# Mutating a minibinder against a bacterial oxidoreductase domain protein

The target is a bacterial oxidoreductase molybdopterin-binding domain-containing protein.

Target sequence: MQQRLEIAGRVVQPRTFDFAALTQLSGQVEDIGHLVPGRQGGGVRLITLLAAVQPEPDAAYLTVESADGSFSASVPLAAVVPSGVVLYRLGADPLPTQLGGPFRFLITDAQTCATGGVDLCANVKFVGRLLVSDAPGRDTRPLRP

Starting binder sequence: SEEFKKEAKNFYEHVDISPKDIIRVLLAQAKFQGVSEEEFKKIMLELDEDKEFIRAILAEVLQ

Here is the predicted structure of the unmutated complex.
């Protein structure tokens, strides 16, 4: 079964990407460990993915949703575009499920999980959808004191 | 607290940070929700098959 990454919402050209389509994009990160020491795998920069779908002028939020819809984090789009990466490969192969594949979303310069905003707890495994919106989307991260 | 247990499992399964950092965040949430330390430990041990790994994290986090 081939898994796909959906990018939708306030975009001109919503798309789904399988592994082959992702490899064709510019903006590849061959070794995420060079950006975030200790992590392995390769990906594609969020800015490249967004360029392919063309966010509408009122796009303000990105919601990263797990494939089964059970987890989501919603963050200001402008804050994550410069540093967001979707990991989708381990070498030449798709990311296996046991490593959080087929897709993982990573914010390479995020703060520690303390704010509930653009923090490390918005790093998501098992990603199925990236949703672009003009207002905050669904966020299932735990409440913060 | 069945609500906390469901939330913790969902968080542990989907958030892409270290298990120790996940458990630190969950401890703060458990305290906020009034979950006892005994119940918290029980729930954390259910999150992962590697119980020794979780016990080591709990020993550090609960100091």
């Amino acid at each position: 079964m081939q898994q796909r990454l959906e990018i939708a919402g306030r975009v001109v050209q919503p798309r789904t990407f399988d592994f082959a389509a992702l490899t064709q994009l510019s903006g590849q990160v061959e070794d995420i460990g060079h950006l975030v020491p200790g992590r392995q795998g390769g990906g594609v920069r969020l800015i490249t993915l967004l360029a392919a779908v063309q966010p509408e002028p009122d796009a303000a939020y990105l919601t990263v949703e797990s494939a089964d819809g059970s987890f989501s984090a919603s963050v200001p789009l402008a804050a994550v575009v410069p540093s967001g990466v979707v990991l989708y490969r381990l070498g030449a192969d798709p990311l296996p499920t046991q490593l959080g594949g087929p897709f993982r979303f990573l914010i390479t310069d995020a703060q520690t999980c303390a704010t509930g905003g653009v923090d490390l707890c918005a790093n998501v495994k098992f990603v199925g959808r990236l949703l672009v919106s003009d207002a905050p989307g669904r966020d299932t991260r735990p409440l913060r004191p | 607290s069945e609500e906390f247990k469901k939330e913790a499992k969902n968080f542990y399964e989907h958030v892409d940070i270290s298990p120790k950092d996940i458990i630190r965040v969950l401890l703060a949430q458990a305290k906020f929700q009034g979950v006892s330390e005994e119940e918290f430990k029980k729930i954390m041990l259910e999150l992962d098959e590697d119980k020794e790994f979780i016990r080591a994290i709990l020993a550090e986090v609960l100091q």

All structures and binding changes here are computational predictions, unconfirmed by measurement.

## E7T/V25L

For the E7T/V25L variant, predicted affinity stays about level with the starting design, our first template. In the binder's first helix, T7 reaches target P142, whereas E7 has no stable partner. In the second helix, L25 keeps valine's contact with target C113 but loses C121, and binder F11 leaves target F71. The gains and losses may cancel, and the template stands.

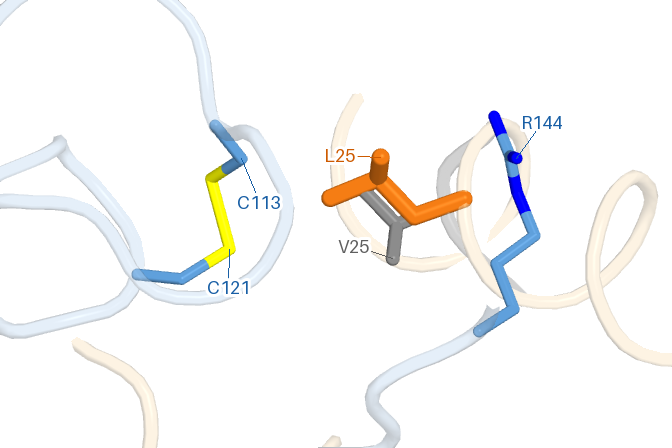
V25L near target C113, C121 and R144, with the old side chain gray, the new one orange and target residues blue. Here and below, any dashes link polar atoms that lie close in one sampled model; only those that persist from model to model count as bonds in the text.

## E7D/N10H

Benchmarked against the template, E7D/N10H ranks lower for predicted binding. Neither acid at position 7 engages the target steadily. Binder N10 hydrogen-bonds to the backbone and side chain of target S70 and rests against F71, while H10 merely touches S70. The lost hydrogen bonds are the likelier cause, though neither mutation is tested alone.

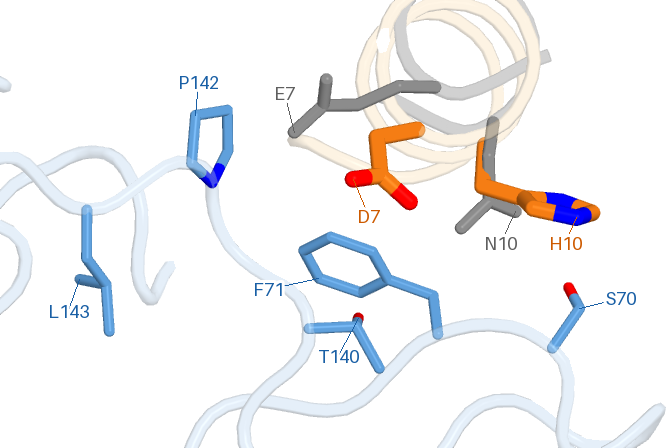
N10H and E7D with target S70, F71 and P142.

## H14N

The computed outcome for H14N is flat. Asparagine gives up histidine's hydrogen bond to target S70 but preserves the packing against F71 and the backbone-to-backbone hydrogen bond with K125. The histidine ring therefore seems dispensable, though H14 stays.

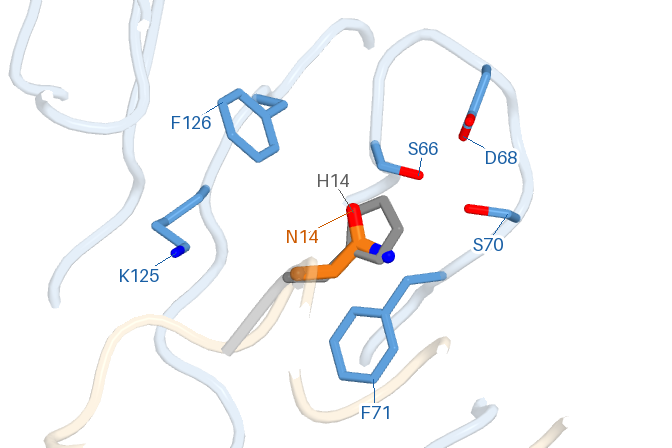
H14N among target S70, F71 and K125.

## F11Y/D16L

With F11Y/D16L, predicted affinity falls sharply, and the binder cannot be placed reliably. In the template, F11 lies against target F71, C121 and P142. D16, in the binder's loop, forms salt bridges with target R39 and R104 and backbone hydrogen bonds with R39 and N123. Leucine cannot pair with those arginines, a plausible cause, although tyrosine's added hydroxyl may also hurt.

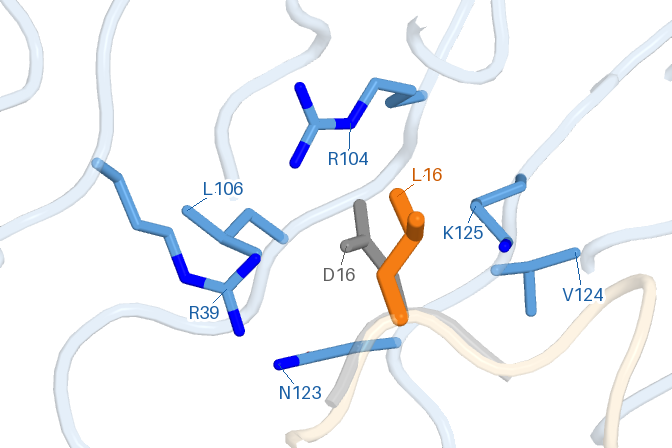
D16L laid onto the template's pose, near target R39, R104 and N123.

## N10Y/Q29H

N10Y/Q29H ranks below the template for predicted binding. It replaces both the asparagine that bonds to target S70 and the second-helix glutamine that lies against target P142. Tyrosine may be too bulky for asparagine's role, but without a dependable model of the complex the cause remains open.

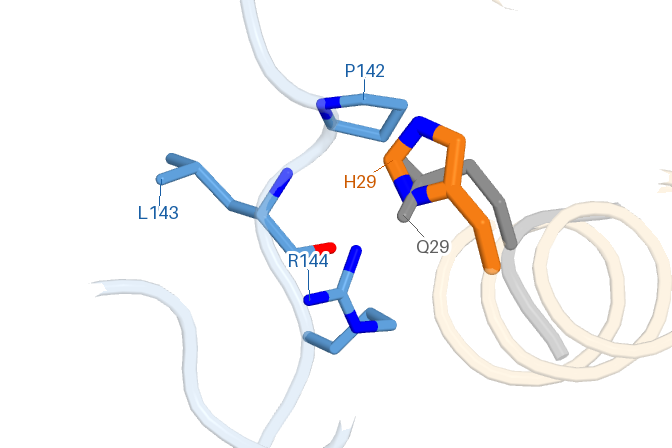
Q29H beside target P142, L143 and R144.

## Y12E

The computed effect of Y12E on binding is negative. Both residues only graze target K125. Elsewhere, binder V25 gains target P142 and binder D16 loses target V124, shifts that don't clearly explain the result. Tyrosine may instead help support the binder's own fold.

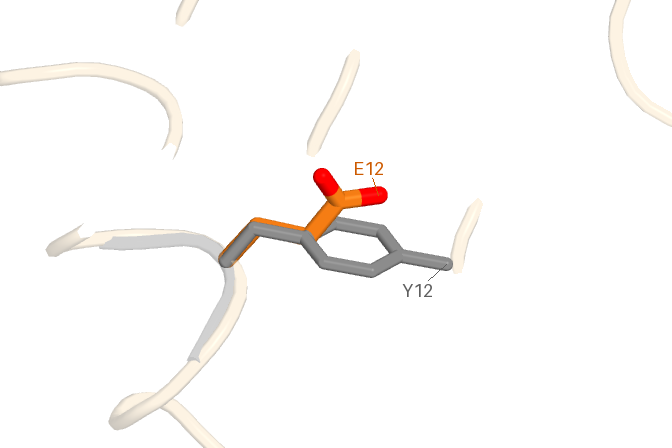
Y12E, with no target residue close enough to draw.

## E13K/F32W

For E13K/F32W, predicted affinity rises. Binder E13 only skims the target, but K13 forms a salt bridge with target D68, leans on F126 and makes a backbone hydrogen bond to K125. A positive charge should suit that nearby aspartate better than a negative one. In the second helix, W32 meets target R144 where phenylalanine meets P145. Either mutation could contribute, and both enter the template.

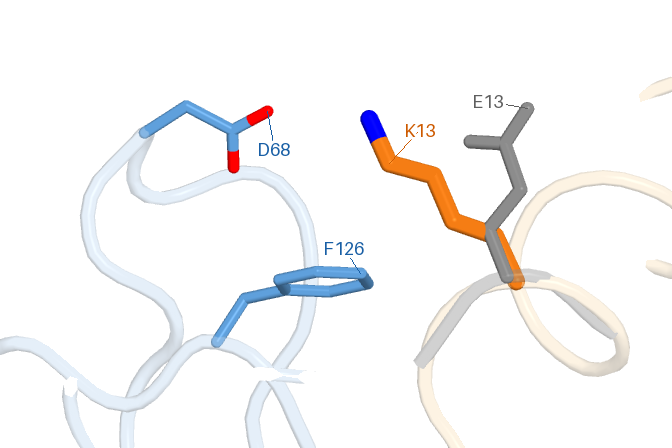
E13K with target D68 and F126.

## D16S

Against the new template, D16S ranks far lower for predicted binding and yields no trustworthy pose. Serine is polar, but short and uncharged, so it cannot replace the salt bridges to target R39 and R104. This single mutation points to binder D16 as an anchor.

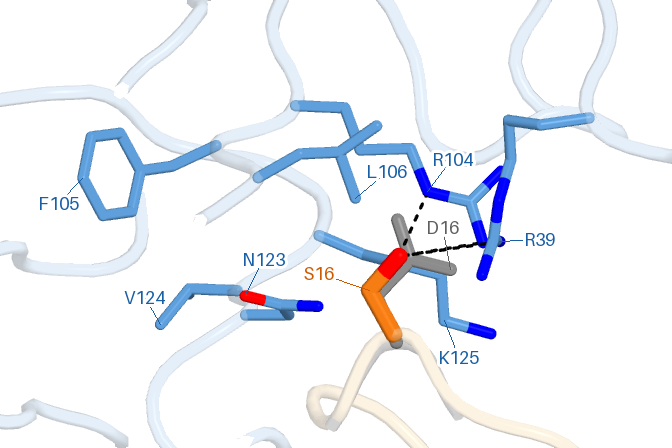
D16S near target R39, R104, L106 and N123.

## V15L/Q29L

The computed outcome for V15L/Q29L is strongly negative, and the binding geometry becomes uncertain. In the template, loop residue V15 sits against target F71 and C121, and binder Q29 against target P142. A larger side chain next to the binder's D16 might crowd the loop, but Q29L could also be responsible.

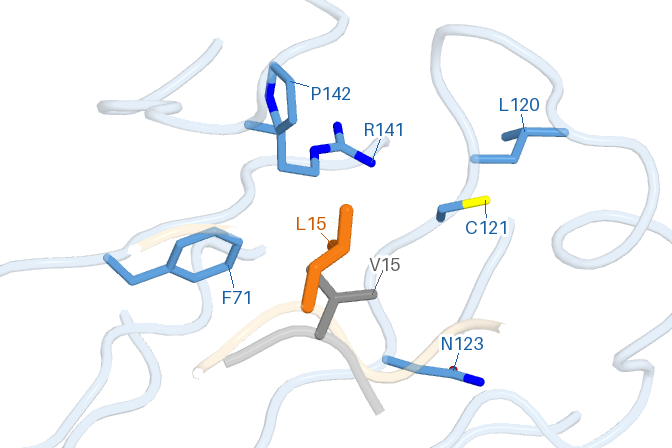
V15L among target F71, C121 and N123.

## E7M

With E7M, modelled affinity rises. Glutamate makes no lasting contact here, while methionine settles against target P142. Its long, flexible, nonpolar side chain is a natural match for a proline ring. Threonine also reaches P142 without a net benefit, but that comparison is clouded by V25L. M7 joins the template.

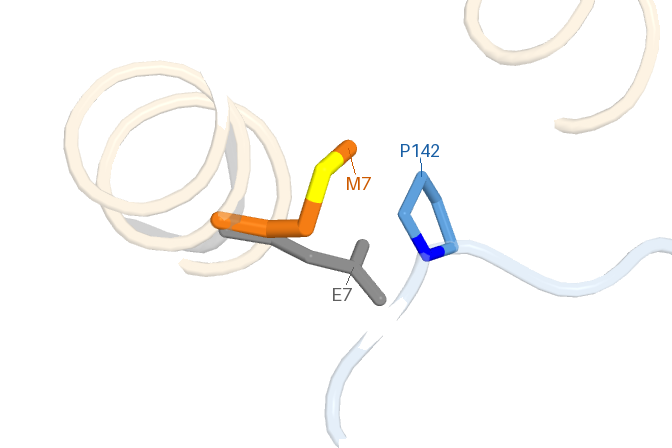
E7M beside target P142.

## K6T/Q29R

K6T/Q29R ranks lower than the template for predicted binding. Binder position 6 has no persistent target contact either way. R29 retains the contact with target P142 and adds a hydrogen bond to the L143 backbone, but binder N10 loses its bond to the backbone of target S70. That loss, or threonine's poor fit in helices, may outweigh the gain.

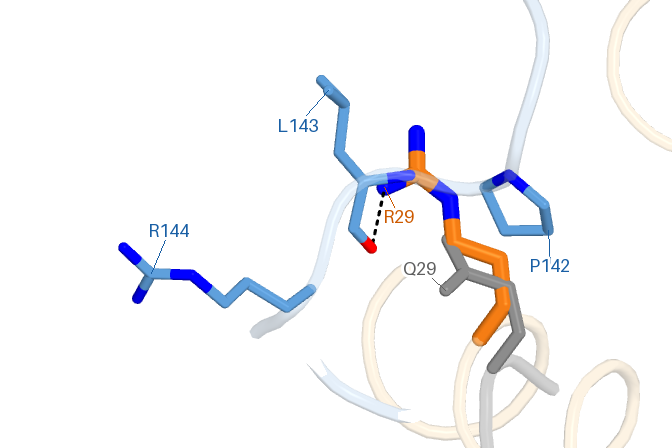
Q29R with target P142, L143 and R144.

## H14N/M44A

The computed result for H14N/M44A is flat, so neither is kept. N14 hydrogen-bonds to target S70, while binder N10 loses a bond to that same serine, which looks like an even trade. Position 44, in the binder's third helix, has no regular target partner as methionine or alanine.

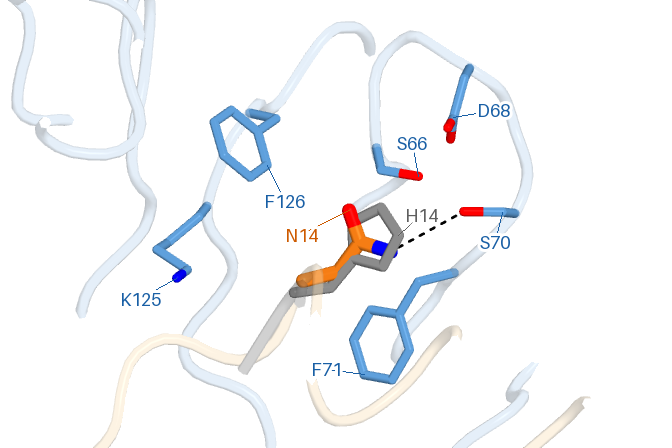
H14N near target S66, S70 and F71.

## H14N/K42E

For H14N/K42E, expected affinity stays about level, leaving the template unchanged. Again N14 gains a bond to target S70 as binder N10 loses one, and binder K13 slips off target F126. The charge reversal in the third helix neither makes nor breaks a lasting target contact.

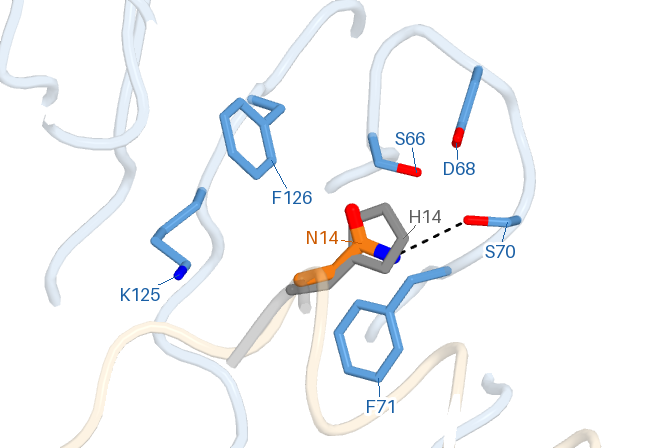
H14N with target S70, K125 and F126.

## V15A/Q29R

Benchmarked against the template, V15A/Q29R ranks higher for predicted binding, and both mutations are carried forward. Alanine gives up valine's packing against target F71 and C121 and only brushes N123 and K125. R29 again lies along target P142 and bonds to the L143 backbone. Binder F11 regains target F71, while binder K13 loses its salt bridge to target D68.

Unlike in K6T/Q29R, binder N10 keeps its hold on the target S70 backbone. A smaller residue at 15 may let the loop settle while arginine extends the interface, but neither mutation is isolated, and Q29R's opposite outcomes suggest that its partner matters.

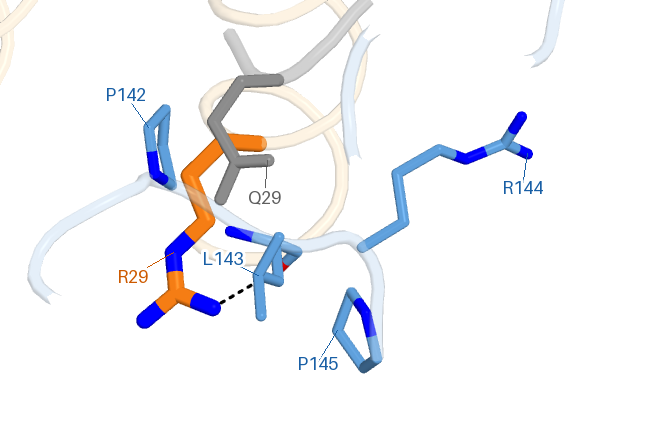
Q29R alongside target P142, L143, R144 and P145.

## H14N/D21L

The computed outcome for H14N/D21L is flat, and the template stays. Binder N14 once more takes over a bond to target S70 from binder N10. In the second helix, L21 touches target C113 and L120 in place of aspartate's contact with V118. This extra nonpolar surface brings no evident net benefit.

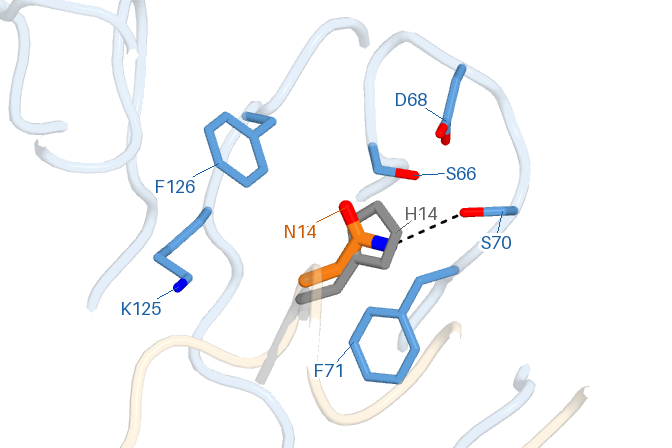
H14N among target S66, D68, S70 and F71.

## W32Y

With W32Y, predicted affinity is essentially unchanged. In this template W32 rests on target P145, and tyrosine does the same, suggesting that either aromatic ring can cover the proline. W32 is retained.

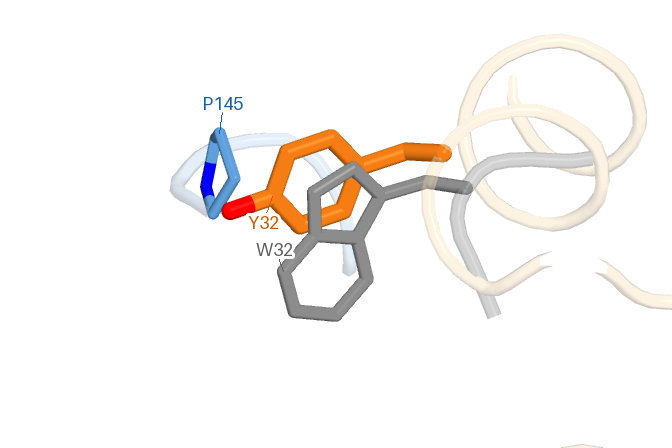
W32Y beside target P145.

## The combined design: E7M/E13K/V15A/Q29R/F32W

The best design overall is the one reached with V15A/Q29R. It is predicted to bind far better than the starting design, and its interface is modelled with confidence.

Final binder sequence: SEEFKKMAKNFYKHADISPKDIIRVLLARAKWQGVSEEEFKKIMLELDEDKEFIRAILAEVLQ

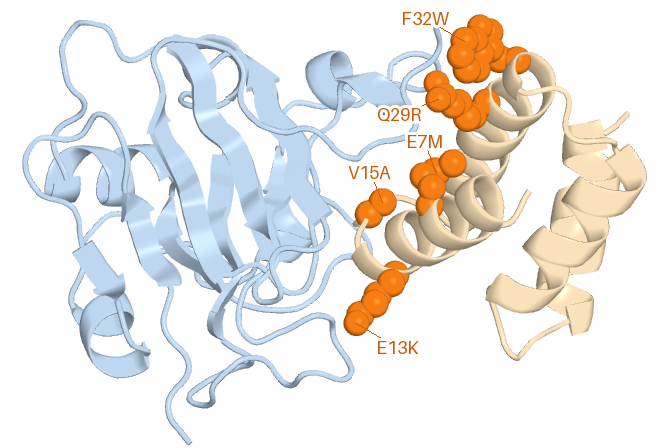
The whole final complex, with the target pale blue, the binder pale orange and side chains that differ from the start as orange spheres.

## What this target wants from a binder

Above all, the predictions favor aspartate at binder position 16, pairing with target R39 and R104 while its backbone bonds to N123. In the first helix, they favor asparagine at 10 for hydrogen bonds to target S70, with F11 against target F71 and P142. Position 14 accepts histidine or asparagine, both keeping the backbone bond to target K125.

The target's prolines appear to suit long or aromatic side chains: methionine at binder position 7 on P142, and tryptophan or tyrosine at 32 on P145. Lysine at 13, alanine at 15 and arginine at 29 are also favored, though only as members of paired mutations.

The predictions argue against removing the charge at 16 or replacing binder Y12 with glutamate. More tentatively, they disfavor bulky rings at 10 and leucines at 15 and 29 together.